Interviewer: The target is an aminotransferase class I/II large domain from a Pseudomonadota protein, possibly part of a longer chain.

Its sequence: MKALELVREQPERRRRIFKNTIYFRKQMKSLGFNILGDDHPITPVMLGDANVAQRMSKELLNNGIYAVGFSFPVVPKGMARIRLQINSEHTVEELDKAIKIFKKVGTNLKVI

The starting nanobody: QVQLQESGGGLVQAGGSLRLSCAASGSTSLIEGTGWYRQAPGKEREQVAGITSDGSTDYADSVKGRFTISRDNDTVYLQMNSLKPEDTAVYYCAAKALLSPSSFLARRYWGQGTQVTVSS

Folding the sequences together gives this model.
């Protein structure tokens, strides 16, 4: 892609990232997840306990969500989390499917 | 993104064998799994075999022991032995690939299909 075309497309990508981020964060918070930050596309789902983060990451993968848990020593002890990066190309349908899976897994593991 | 091209279909006598190939191109490092599906006229598309990026395989009961899925680099194969007339279908390759290396979501990409016809 030529540099001029890339510059013209960047505001549209930022708007889509912002829209997708706000939507996803709102839906996840409404389910009861502890989401750190306000509107950043990197969306940390705070879990606290390393074992919970590991189990949740495994169950998410089993359901088609490719999310890795972070725990000590990568993050401070007691601050384990899953980080999700919202993409400008995510569709609402894809986000809704992911939210349903987070609800299922989160409920089963008593995170929410 | 990911493009898939199937090959190896054709006409074969019952009891015979065919080997299907699925060549992937594009962002192939993002592929998390590839599967073979089939669809006979008037029927729903069904998965017959799958292989994940870590090499785990799975098969439909109707093809277990007769079909073998394998991978070599960006090409996935389906070895079909002891073919029966009921295996007649269009066979599709599908891959699930991440949108980017950091994405938590994958999309499914389909090939155009290759006809397998098993005569009695």
């Amino acid at each position: 892609m030529k540099a001029l075309e890339l510059v013209r497309e960047q505001p549209e990508r930022r708007r889509r990232i912002f829209k997708n981020t706000i939507y996803f964060r709102k839906q996840m918070k409404s389910l009861g997840f502890n989401i750190l930050g306000d509107d950043h596309p990197i969306t940390p789902v705070m879990l606290g306990d390393a074992n919970v983060a590991q189990r949740m990451s495994k169950e998410l993968l089993n359901n088609g969500i490719y999310a890795v848990g972070f725990s000590f020593p990568v993050v401070p002890k007691g601050m384990a989390r899953i980080r999700l990066q919202i993409n400008s190309e995510h569709t609402v349908e894809e986000l809704d499917k992911a939210i349903k899976i987070f609800k299922k897994v989160g409920t089963n593991l008593k995170v929410i | 993104q990911v493009q898939l091209q199937e090959s190896g279909g054709g006409l074969v006598q019952a009891g015979g064998s065919l080997r299907l190939s699925c060549a992937a191109s594009g962002s192939t490092s993002l592929i998390e799994g590839t599967g073979w599906y089939r669809q006979a006229p008037g029927k729903e598309r069904e998965q017959v075999a799958g292989i994940t990026s870590d090499g785990s395989t799975d098969y439909a009961d109707s093809v277990k022991g007769r079909f073998t899925i394998s991978r070599d680099n960006d090409t996935v194969y389906l070895q079909m032995n002891s073919l029966k007339p009921e295996d007649t279908a269009v066979y599709y390759c599908a891959a699930k690939a991440l949108l980017s290396p950091s994405s938590f979501l994958a999309r499914r990409y389909w090939g155009q299909g290759t006809q397998v016809t098993v005569s009695s």

What is the site like?

Designer: It spans helices, loops and a strand. Numbering each chain sequentially, the binder's CDR3 loop sets F104 among the target's nonpolar side chains, with Y66 and acidic E94 of the target nearby. All structures and outcomes here are computed predictions, untested by experiment.

Interviewer: Explain what the binder edits D to W at position 58 and A to V at position 106 do to binding.

Designer: They are predicted to impair it. Before, D58 in CDR2 has no steady contact, and A106 in CDR3 rests on target Y66. The mutant has no reliable pose, and neither edit can be blamed alone.

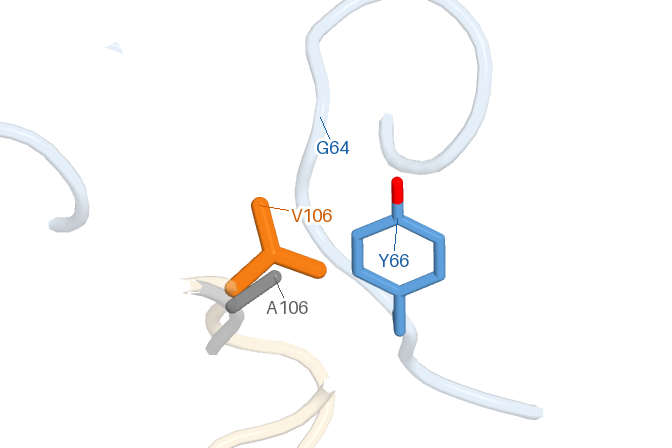
A to V at position 106 near G64 and Y66, with the old side chain gray, the new one orange and target residues blue. In every panel, a dashed line is a polar contact in that particular model; only those that persist from model to model count as bonds in the text.

Interviewer: Categorise E to R at position 32 with D to W at position 58.

Designer: Affinity-enhancing, as predicted. In CDR1, R32 lies against target Y66 as E32 did, W58 makes no lasting contact, and binder F104 gains target A67. Arginine may suit the aromatic ring, but the edits share the credit. Both enter the current lead.

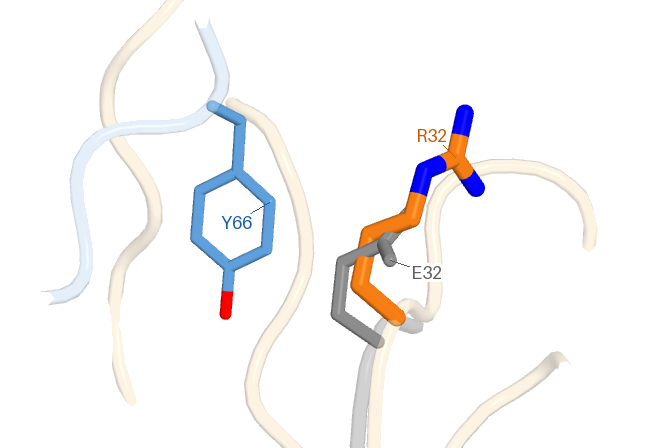
E to R at position 32 beside target Y66.

Interviewer: Is binding lower or higher after S to K at position 102?

Designer: Neither; it is modelled as essentially the same. Serine in this CDR3 position hydrogen-bonds to target Q85, whereas lysine only grazes it, and binder F104 loses target A67. Those contacts seem dispensable. The current lead keeps serine.

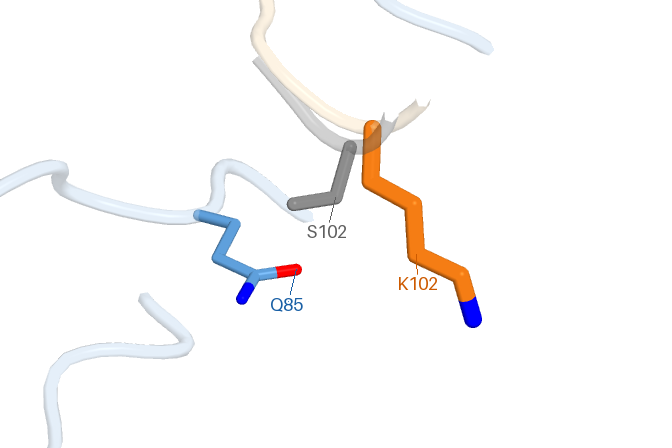
S to K at position 102 beside target Q85.

Interviewer: Does binding rise after L to R at position 99?

Designer: No, it is predicted to fall. L99 in CDR3 only brushes target H90 and E94. Arginine forms a salt bridge with E94, but binder S103 loses its hydrogen bond to H90, and binder F104 leaves target F24. The bridge apparently costs more than it brings.

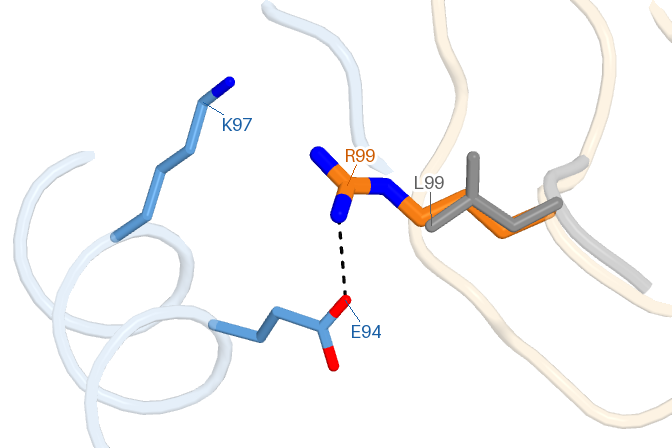
L to R at position 99 near target E94 and K97.

Interviewer: What does R to Y at position 107 do?

Designer: It severely impairs predicted binding. R107 in CDR3 forms a salt bridge with target E94 and hydrogen-bonds to the backbone of target E89. Tyrosine has no charge to pair with E94, which may be why no dependable pose emerges.

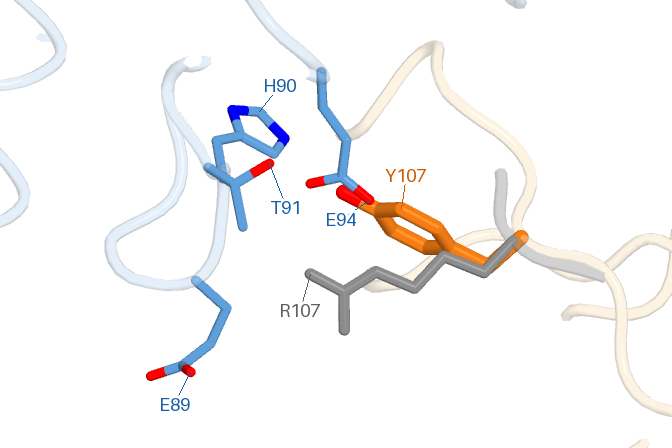
R to Y at position 107 near target E89, H90 and E94.

Interviewer: How would you categorise R to K at position 107?

Designer: Strongly affinity-reducing in the predictions, with the pose uncertain. Lysine keeps the charge, so arginine's longer reach and branched tip probably matter for holding target E89 and E94 together.

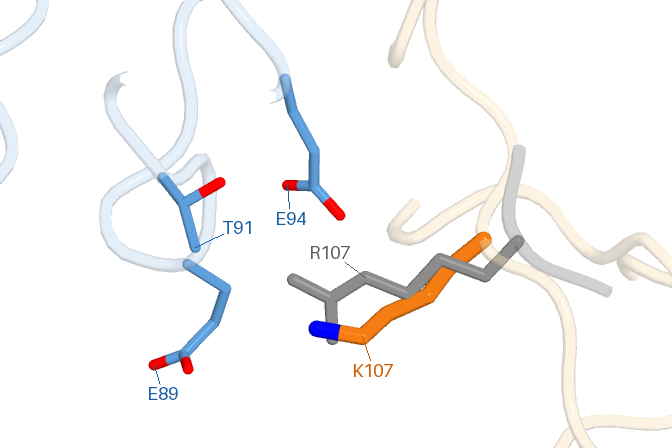
R to K at position 107 near target E89, T91 and E94.

Interviewer: Is binding lower or higher with L to I at position 99 and R to Y at position 107?

Designer: Lower, as computed, with no trustworthy pose. L99 has little contact to lose, while R107 gives up its salt bridge to target E94. Tyrosine is the likely cause, since it is harmful alone.

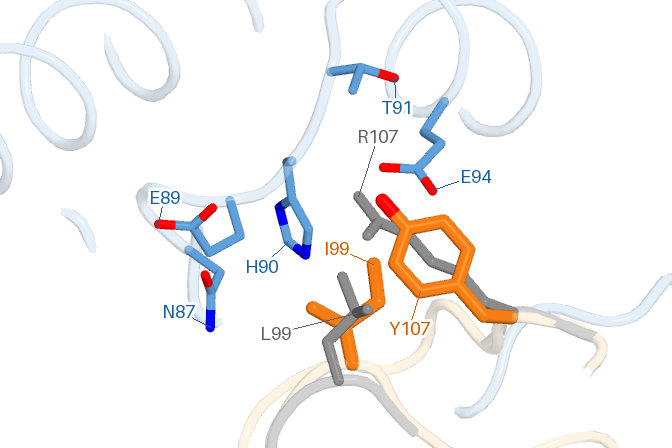
L to I at position 99 and R to Y at position 107 near target E89, H90 and E94.

Interviewer: Determine whether binding rises after S to Y at position 102 and L to Y at position 105.

Designer: No, predicted binding plunges, and the pose is unresolved. S102 bonds to target Q85, and L105 in CDR3 lies against target H90 and E94. Two bulky rings may crowd the loop, though either could be responsible.

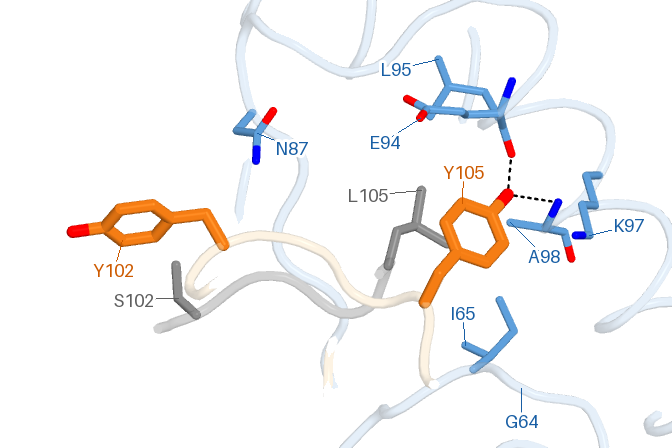
S to Y at position 102 and L to Y at position 105 near target N87, E94 and A98.

Interviewer: Explain the effect of F to T at position 104.

Designer: It is expected to impair binding greatly. F104 nestles among target F24, I65, A67, L84, Q85, I86 and H90, its backbone bonded to that of target Y66. Small, polar threonine probably cannot fill that largely nonpolar pocket, and no convincing pose remains.

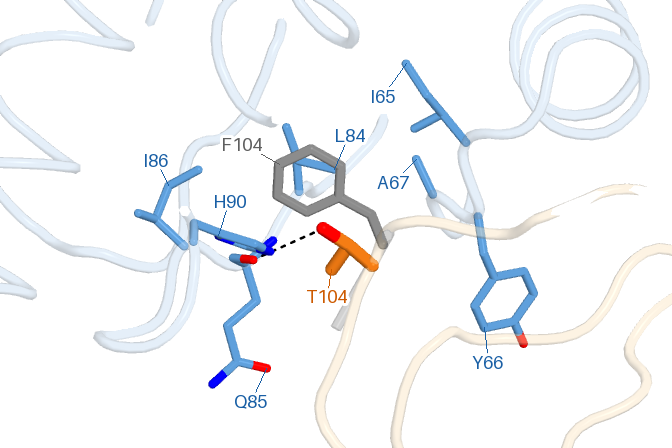
F to T at position 104 near target I65, L84, I86 and H90.

Interviewer: Categorise L to G at position 98 with F to R at position 104.

Designer: Sharply affinity-reducing by prediction, without a reliable pose. Glycine removes the CDR3 side chain lying on target Y66, and arginine brings charge to the nonpolar pocket. Either could do the damage.

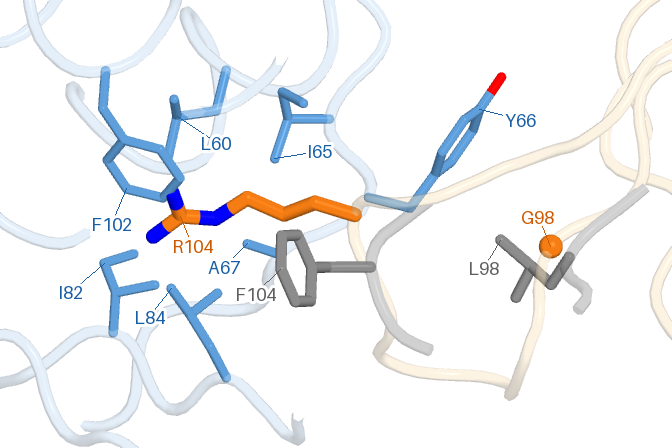
L to G at position 98 and F to R at position 104 near target I65, Y66 and L84.

Interviewer: Is binding lower or higher after L to P at position 99 and S to F at position 102?

Designer: Much lower in the modelling, with no clear placement. Proline replaces a marginal contact but may distort the loop, while phenylalanine cannot make serine's hydrogen bond to target Q85. Their effects cannot be separated.

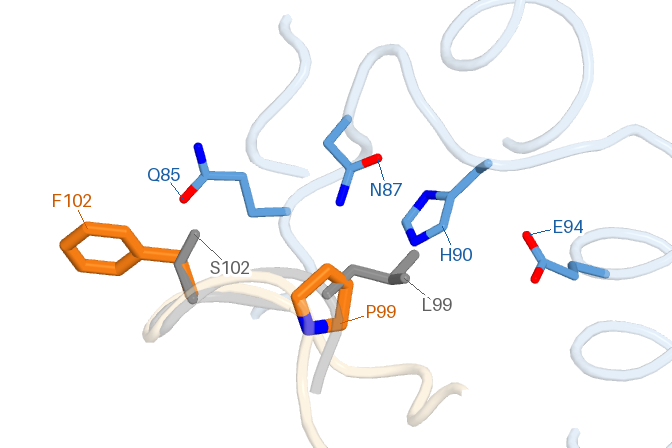
L to P at position 99 and S to F at position 102 near target Q85, H90 and E94.

Interviewer: Does binding rise after K to Y at position 96?

Designer: Yes, predicted binding rises greatly. K96 in CDR3 just skims target Y66, whereas tyrosine lies against target L61 and N62 and hydrogen-bonds to N62. Its ring and hydroxyl seem to suit that mixed nonpolar and polar helix surface.

The pose also shifts. Binder Q47, in the framework, bonds to N62, binder W58 meets target K58, and binder S102 trades target Q85 for a backbone bond with target N87. Binder S103 loses target H90, and binder F104 loses target F24. This becomes the current lead.

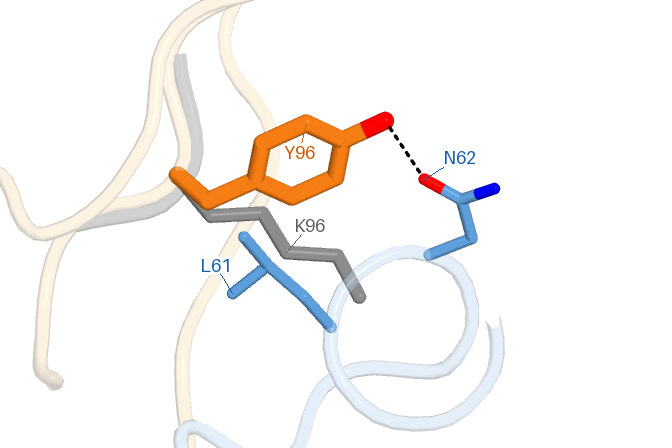
K to Y at position 96 beside target L61 and N62.

Interviewer: What does A to V at position 106 do on this background?

Designer: It enhances predicted binding and is kept. Alanine now touches target G64, backbone bonded to backbone. Valine preserves that and also reaches target L61. The shifted pose may offer room that was missing when this edit came paired with W58.

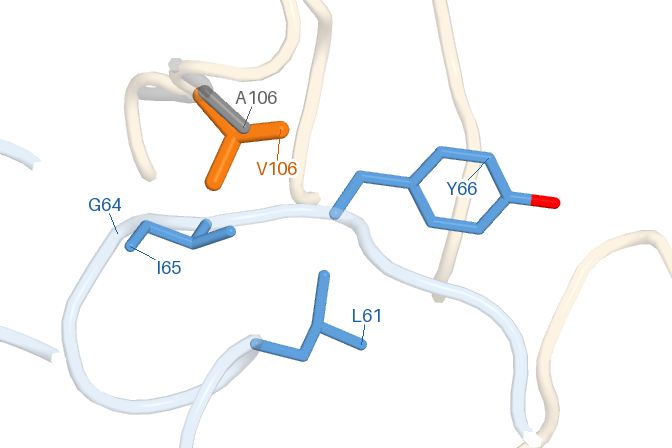
A to V at position 106 near target L61, G64 and Y66.

Interviewer: Categorise T to I at position 57 with F to M at position 104.

Designer: Affinity-enhancing in the predictions, and both are carried forward. In CDR2, either residue only brushes target Q54. M104 keeps phenylalanine's contacts with target Y66, H90 and A98, loses L84 and adds a backbone hydrogen bond with E94.

Binder D54 gains target Y66 and V68, and binder S102 gains target E89, while binder L98 and V106 leave target Y66 and L61 respectively. Flexible methionine may let the loop settle, but neither edit is tested alone.

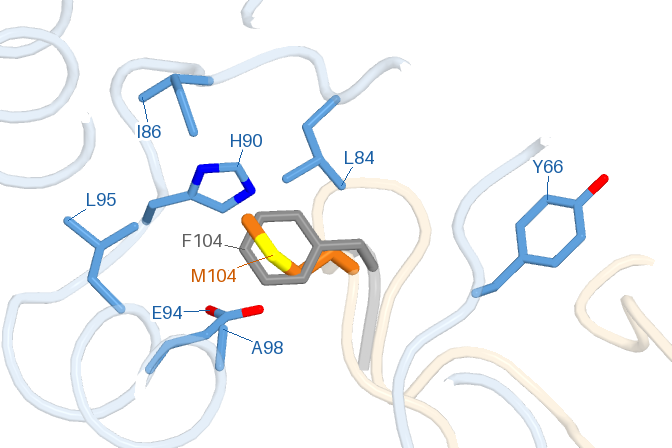
F to M at position 104 near target Y66, H90, E94 and A98.

Interviewer: Is binding lower or higher after R to N at position 32 and L to D at position 105?

Designer: Far lower, as modelled, with no dependable pose. R32 lies on target Y66, and L105 on target E94, K97 and A98. Asparagine has less reach, and aspartate puts negative charge near E94, so both are suspects.

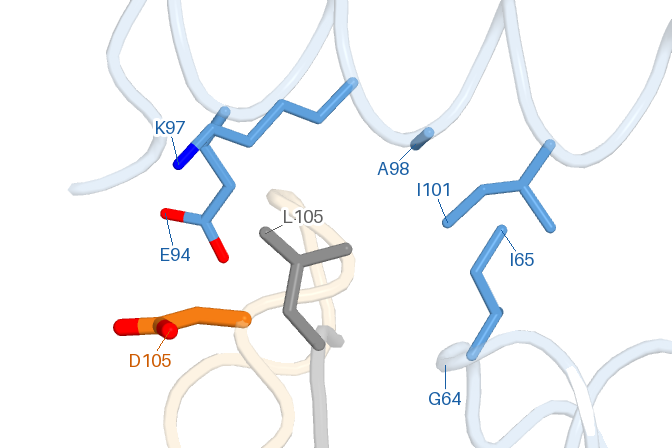
L to D at position 105 near target E94, K97 and A98.

Interviewer: Determine whether binding rises after S to H at position 102 and M to H at position 104.

Designer: No, it is predicted to fall. H102 keeps serine's contacts, and binder L98 regains target Y66. H104 adds hydrogen bonds to the backbone of target Y66 and Q85 and touches L84, but loses H90, A98 and E94. Polar bonds may be a poor exchange for that packing, though the edits come together.

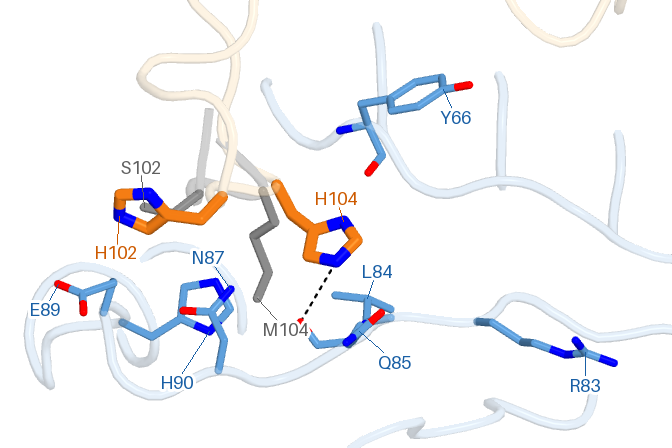
S to H at position 102 and M to H at position 104 near target Y66, Q85 and N87.

Interviewer: Explain what D to I at position 54 does.

Designer: It leaves predicted binding about unchanged. This CDR2 residue stays against target V68 but loses its hydrogen bond to target Y66, while binder Y96 gains packing on target N62. The changes may cancel. Aspartate stays.

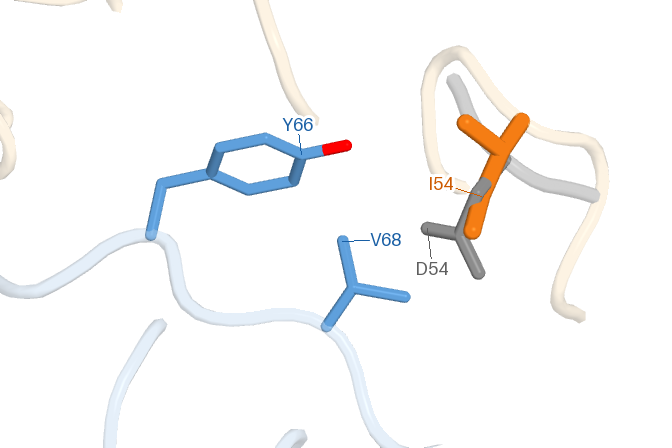
D to I at position 54 beside target Y66 and V68.

Interviewer: Categorise S to H at position 103.

Designer: Affinity-reducing, as computed. Histidine keeps this CDR3 serine's hydrogen bond to target E94 and adds packing there and on target H90, while binder Y96 packs against target N62. However, binder S102 loses its contacts with target E89 and H90, and binder D54 its bond to target Y66. The larger ring may displace the loop.

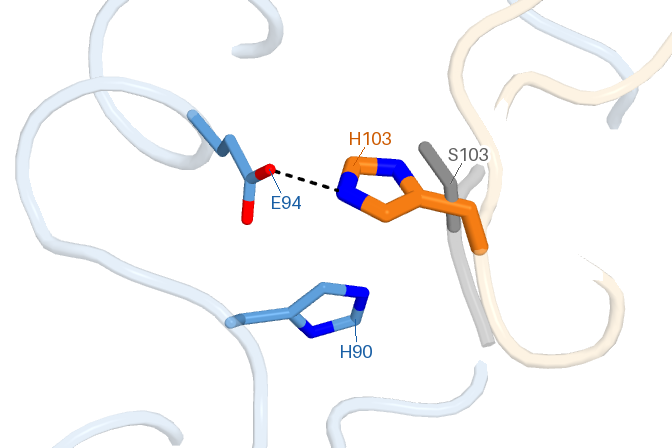
S to H at position 103 beside target H90 and E94.

Interviewer: Which design is best overall?

Designer: The one carrying R32, I57, W58, Y96, M104 and V106. It is predicted to bind far better than the start, with a confidently modelled interface.

Its sequence: QVQLQESGGGLVQAGGSLRLSCAASGSTSLIRGTGWYRQAPGKEREQVAGITSDGSIWYADSVKGRFTISRDNDTVYLQMNSLKPEDTAVYYCAAYALLSPSSMLVRRYWGQGTQVTVSS

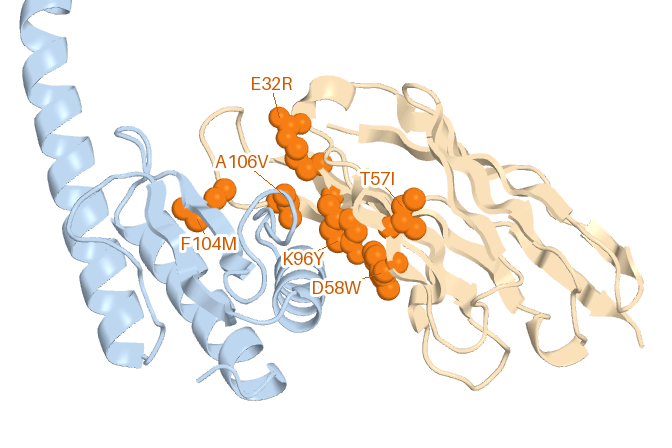
The final complex, with the target pale blue, the binder pale orange and side chains that differ from the start as orange spheres.

Interviewer: What does this target want from a binder?

Designer: The predictions favor an interface carried by CDR3. That means tyrosine at 96 for target L61 and N62, a large nonpolar residue at 104 for target H90 and A98, leucine at 105 against the helix bearing target E94, and valine at 106 beside target G64 once Y96 is present. Serines at 102 and 103 supply hydrogen bonds with little bulk. Binder R32, S53 and D54 surround target Y66, while binder Q47 and W58 meet target N62 and K58.

The predictions disfavor polar or charged residues at 104, histidine at 103 and arginine at 99. Replacing R107 is costly in the earlier pose, although it is not among the final contacts. Above all, they discourage gaining one contact at the expense of those around it.